Engineer: The target is a DNA polymerase III subunit alpha C-terminal domain-containing protein from unclassified Candidatus Omnitrophota, possibly just one domain of it: MDEVQSRFTRAISIDLQTAGLEIDTLKQIQQILVNHRGKTPVYINFRDHQGKAAVINSGDRFRVVASDTLMLELEKIAGENSVKIT

The starting binder is a 125-residue nanobody: QVQLQESGGGLVQPGGSLRLSCAASGLTFIIIGMGWFRQAPGKEREFVAMIDSFLGSTDYADSVKGRFTISRDNGKNTVYLQMDSLKPEDTAVYYCAAEALRKTSSGLKLLPPSWGQGTQVTVSS

Here is the predicted structure of the unmutated complex.
Amino acid sequence: MDEVQSRFTRAISIDLQTAGLEIDTLKQIQQILVNHRGKTPVYINFRDHQGKAAVINSGDRFRVVASDTLMLELEKIAGENSVKIT
Amino acid sequence: QVQLQESGGGLVQPGGSLRLSCAASGLTFIIIGMGWFRQAPGKEREFVAMIDSFLGSTDYADSVKGRFTISRDNGKNTVYLQMDSLKPEDTAVYYCAAEALRKTSSGLKLLPPSWGQGTQVTVSS
Repeated sequence: MDEVQSRFTRAISIDLQTAGLEIDTLKQIQQILVNHRGKTPVYINFRDHQGKAAVINSGDRFRVVASDTLMLELEKIAGENSVKIT
Repeated sequence: QVQLQESGGGLVQPGGSLRLSCAASGLTFIIIGMGWFRQAPGKEREFVAMIDSFLGSTDYADSVKGRFTISRDNGKNTVYLQMDSLKPEDTAVYYCAAEALRKTSSGLKLLPPSWGQGTQVTVSS
């Protein structure tokens, strides 16, 4: 099993429900991420109520500091339980 | 629906370079990612490169890393694929793809992926 590899691989996953999502919310999330640059990759999942999803993977080019401050700021904008460390 | 227009394909010798362009157009949508896929004769379409319009983050297939560079115009719905050190195995029809959200009165709606018509790249002696 790859459990050991999982423990060394960390990323922040942000789930955004597209219903009710506004452009200003996206701009705020972008600004928060830019203000917390670091070493942790970011995934952004755009989900609709029909279960369809599009995923943005930051890859190696954009990374953040996975701090409690970042998590709280993101959840305040994106909603409770929308942000996870994986 | 997002409309995608590709350009820049052609015939080039091994070791040469080409630059592909893809412009997205349409009303009432927000592009969240654009990229390139390719399909060689007798093979399935494969991922080449992607750039998100949200963070500017890029991702590449292993077979093209270090040789291909994807970029976009700042604030524009146009992406470019700079292809350097081209090899015969890069010969394929290259398709632009886009993921978008449609602006509605009740928020944003995720659209099915949009595809361009394809542009031929041929790498041959």

Where is the site?

Analyst: It spans the target's helical residues I23, L26, Q30 and L33, strand residues V42, I44, F46 and K52 through S58, and loop residues T18 through E22, G59 and F62. Numbering is sequential along each chain, without an antibody scheme. All structures and outcomes here are computed, not measured.

Engineer: Do D59P in CDR2 and L108I in CDR3 improve recognition of the target?

Analyst: The starting design has no reliable placement, so the old contacts are unknown. No, predicted recognition worsens. The variant is also unplaced, leaving no structural explanation. The start remains the parent, the best design so far.

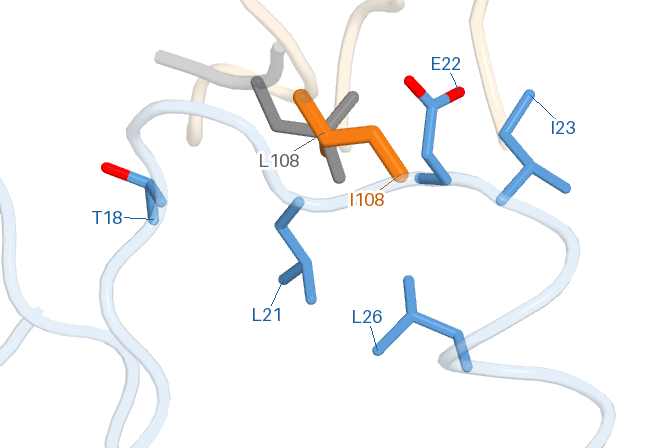
L108I, with the old side chain gray, the new one orange, and target T18, L21, E22, I23 and L26 blue. In every panel, a dashed line is a polar contact in that particular model; a bond that most other predictions lack is treated as absent in the text.

Engineer: Could S57G in CDR2 and K109P in CDR3 boost affinity?

Analyst: Again, the old contacts are unknown. Yes, predicted binding rises, making this the parent. A pose emerges in which G57 forms a backbone-to-backbone hydrogen bond with target N57, while P109 grazes target T18. Glycine may ease pairing with that strand, but neither mutation is tested alone.

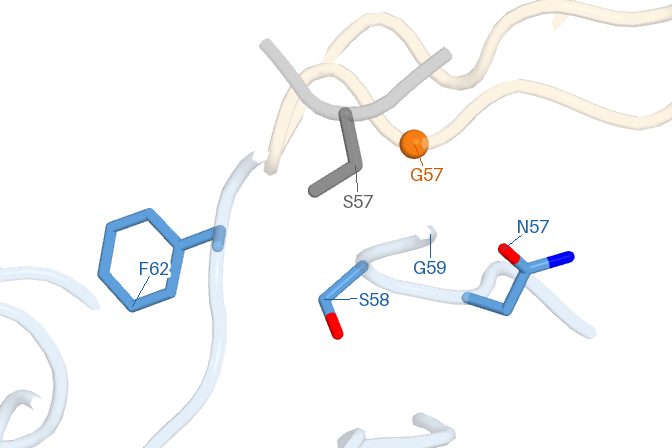
S57G beside target N57, S58, G59 and F62.

Engineer: I'm deciding whether to order I32V with L55Q. Does it bind better or worse than the parent?

Analyst: I32 in CDR1 rests on target F46 and I56, and L55 in CDR2 on target L33, V42, I44 and S58. Worse; predicted binding drops, and the pose becomes uncertain. Shortening one hydrophobic side chain or making the other polar could be responsible.

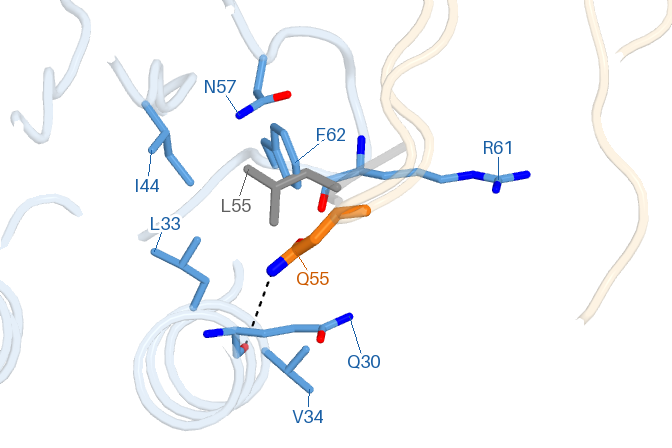
L55Q near target L33, I44, N57 and F62.

Engineer: Estimate whether F54W improves, impairs or maintains binding.

Analyst: F54 in CDR2 sits among target L26, Q30, I44 and I56, its backbone hydrogen-bonded to Q30. The mutation is predicted to maintain binding, so the parent stays. W54 keeps that bond and trades target I56 for F46, suggesting room for a larger aromatic ring.

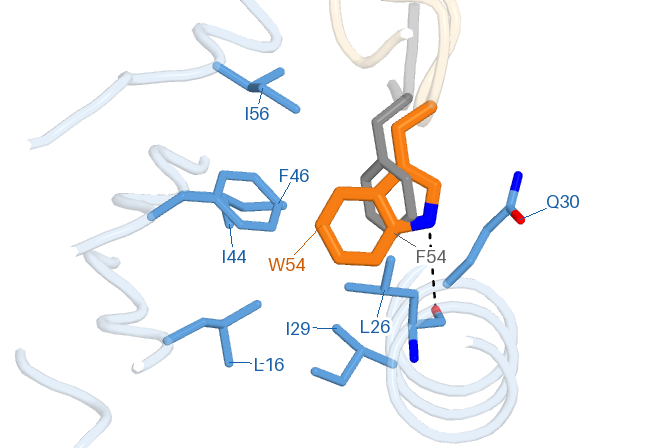
F54W among target L26, Q30, I44, F46 and I56.

Engineer: Does I32F improve recognition?

Analyst: I32 lies against target F46 and I56. No; predicted recognition is about the same. F32 keeps both partners, while binder L55 loses target I44 and S58. The extra bulk seems tolerated without benefit and is not retained.

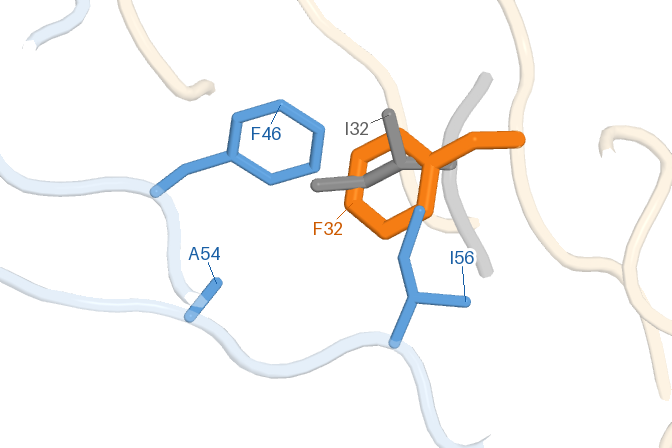
I32F beside target F46, A54 and I56.

Engineer: Could F54V with P109V strengthen binding?

Analyst: F54 bridges the target's helix and strands, whereas P109 only brushes target T18. No, modelled binding weakens, and no dependable pose remains. Valine may be too small to replace the ring, though losing proline's rigidity could also matter.

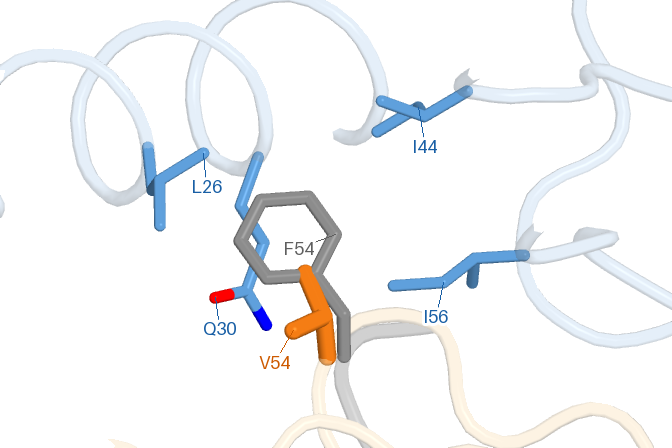
F54V among target L26, Q30, I44 and I56.

Engineer: Would I32V with G57A be a better or worse order than the parent?

Analyst: I32 contacts target F46 and I56, and G57 pairs with the backbone of target N57. Worse; expected binding falls, with no clear placement. Both variants containing I32V fare worse, but neither isolates it, and alanine might hinder a backbone shape that glycine allows.

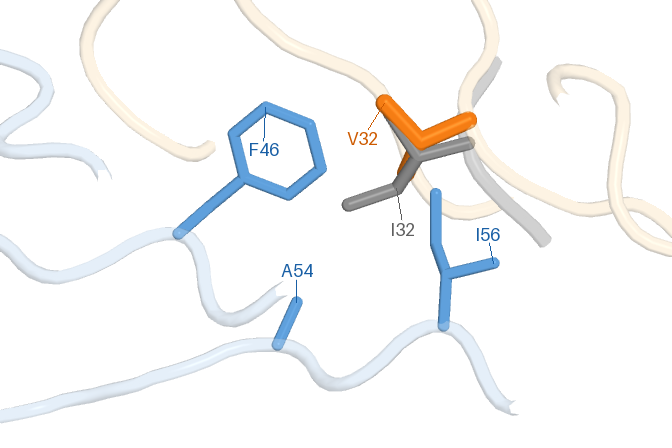
I32V beside target F46, A54 and I56.

Engineer: Estimate the effect of S53T with K103E.

Analyst: S53 in CDR2 has no consistent target contact, and K103 in CDR3 leans on target I23. Binding is predicted to improve, and both mutations enter the parent. T53 still lacks a steady partner, E103 still meets target I23, and binder L55 loses target I44. These contacts don't explain the gain.

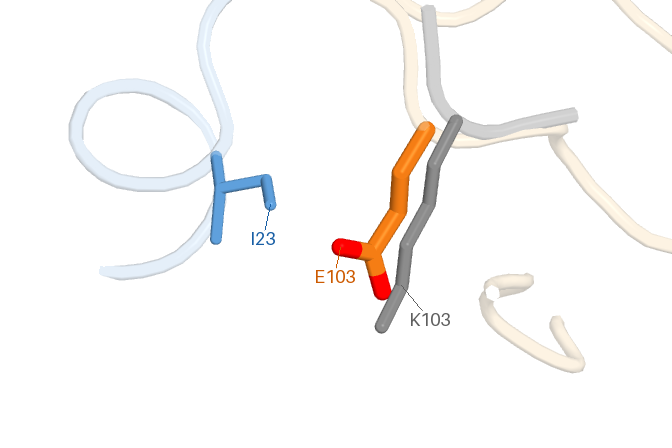
K103E beside target I23.

Engineer: Do I30R and E99G confer better recognition?

Analyst: I30 in CDR1 sits against target I23, while E99 in CDR3 just reaches target A54. No, computed recognition worsens, and the pose is unresolved. Arginine puts charge at a hydrophobic contact and glycine may loosen CDR3; either could be the cause.

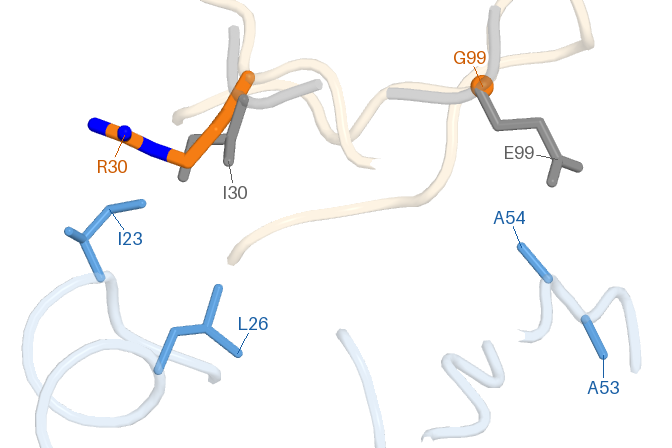
I30R and E99G with target I23, L26, A53 and A54.

Engineer: Could G33I boost affinity?

Analyst: G33 in CDR1 has no regular partner on the target. No, predicted binding stays level, and the parent is unchanged. I33 only skims target V55, perhaps too lightly to matter.

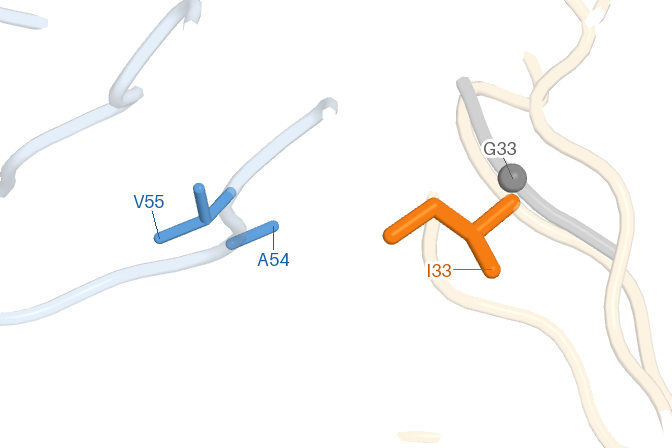
G33I near target A54 and V55.

Engineer: I'm considering ordering L55E. Is it better or worse than the parent?

Analyst: L55 now nestles against target L33 and F62. Far worse; predicted binding drops sharply, and the binder has no credible pose. The likely reason is the cost of pulling a charged carboxylate out of water into a hydrophobic patch.

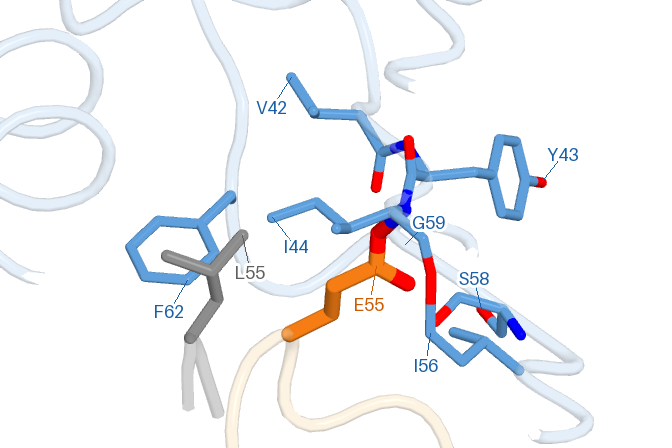
L55E among target V42, I44, I56, S58 and F62.

Engineer: Would you expect D52S to improve, impair or maintain binding?

Analyst: D52 in CDR2 lies against target I56. Predicted binding improves greatly, giving a new parent. S52 keeps that contact and hydrogen-bonds to the backbone of target N57, while binder L55 gains contact with target I44, I56 and N57. A small, neutral hydroxyl probably fits beside this strand more easily than a carboxylate, letting the loop settle closer.

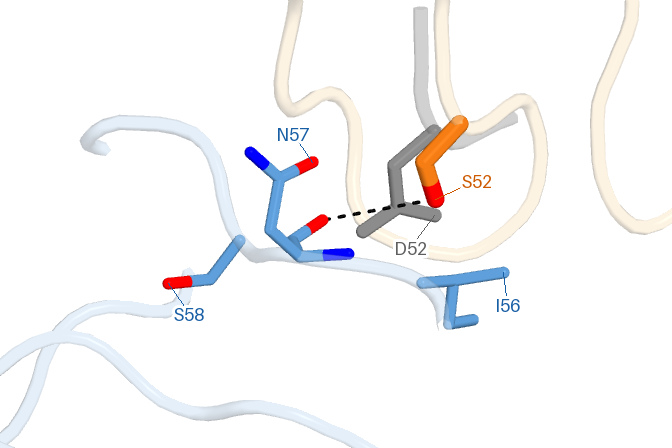
D52S beside target I56, N57 and S58.

Engineer: Does I30F with F54W improve recognition?

Analyst: I30 touches target I23, and F54 meets target L26, Q30, I44 and I56. No; modelled recognition is essentially unchanged, so neither is kept. F30 adds target L26, while W54 contacts target L26, I44 and F46 and hydrogen-bonds to Q30. However, S52 loses its bond to the backbone of target N57, and L55 loses contact with that residue, so gains and losses may cancel.

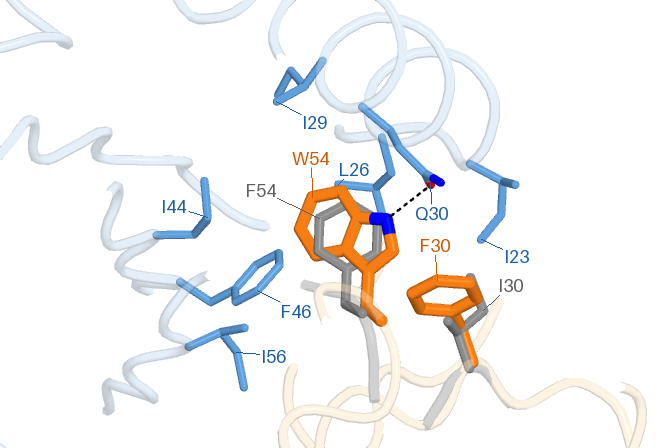
F54W and I30F with target I23, L26, Q30, I44 and F46.

Engineer: Could G33I together with E99Q strengthen binding?

Analyst: G33 has no lasting contact, and E99 grazes target A54. Yes, binding is predicted to rise, and this becomes the parent. I33 now rests on target I56, and Q99 sits more fully against target A54. Removing the charge may help. G33I alone is neutral in the earlier parent, but that parent lacks S52, so E99Q cannot take sole credit.

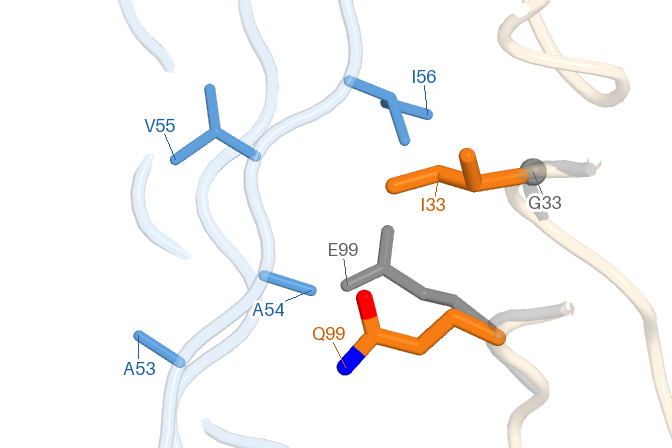
E99Q and G33I along target A53, A54, V55 and I56.

Engineer: If I order F54H with G57D, should I expect better or worse binding?

Analyst: F54 occupies the patch around target L26, I44 and I56, and G57 bonds to the backbone of target N57. Much worse; predicted binding falls steeply, without a trustworthy pose. Histidine may be too polar for the patch, and aspartate may disturb the backbone pairing. Their effects can't be separated.

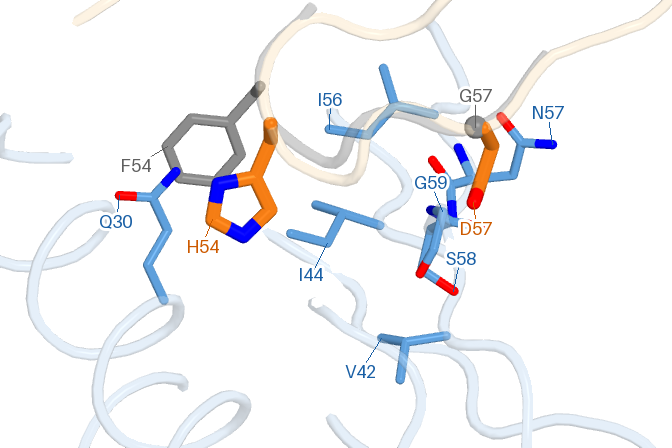
F54H and G57D laid onto the earlier design's pose, with target Q30, I44, I56 and N57.

Engineer: Estimate what E103D with L110Y does to binding.

Analyst: E103 touches target I23, and L110 in CDR3 covers target F46, K52, A53 and A54. The pair is predicted to impair binding. D103 keeps its partner, while Y110 keeps leucine's, adds target D48 and hydrogen-bonds to the backbones of target F46 and A54. Binder L108 loses target E22, which might reflect a shifted CDR3, but the contacts don't clearly explain the decline.

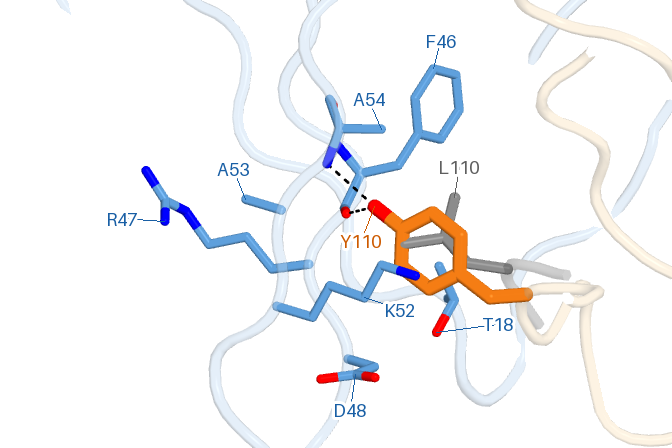
L110Y among target F46, D48, K52, A53 and A54.

Engineer: Which design is best overall?

Analyst: The one carrying G33I, D52S, S53T, S57G, E99Q, K103E and K109P: QVQLQESGGGLVQPGGSLRLSCAASGLTFIIIIMGWFRQAPGKEREFVAMISTFLGGTDYADSVKGRFTISRDNGKNTVYLQMDSLKPEDTAVYYCAAQALRETSSGLPLLPPSWGQGTQVTVSS

It is predicted to bind far better than the start, with moderate confidence in its interface.

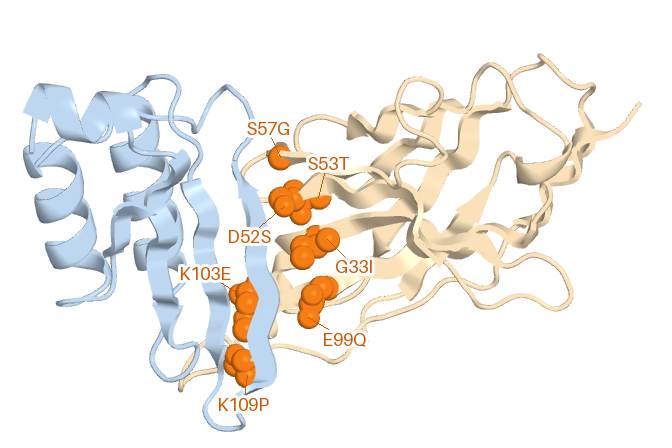
The final complex, with the target pale blue, the binder pale orange and side chains that differ from the start as orange spheres.

Engineer: What does this target want from a binder?

Analyst: The predictions favor hydrophobic packing supported by hydrogen bonds to the target's backbone. In CDR2, that means an aromatic ring at 54 between target L26, I44 and I56, and leucine at 55 against target I44, I56 and F62, its backbone bonded to target G59. Small, neutral S52 and G57 supply hydrogen bonds to target N57.

In CDR1, the favored design places I30 on target I23, I32 on target F46 and I56, and I33 on target I56. In CDR3, L101 and L110 cover target F46, Q99 meets target A54, E103 meets target I23, and L108 lies along target L21, E22, I23 and L26. The backbones of S106 and L108 pair with target G20 and T18, respectively.

The predictions argue most clearly against acidic side chains at binder positions 52 and 55. Paired mutations also caution, less directly, against shrinking 32, making 54 small or polar, and replacing G57. Larger aromatic side chains at 30, 32 or 54 bring no predicted gain, and extra contacts alone are no reason to keep a mutation.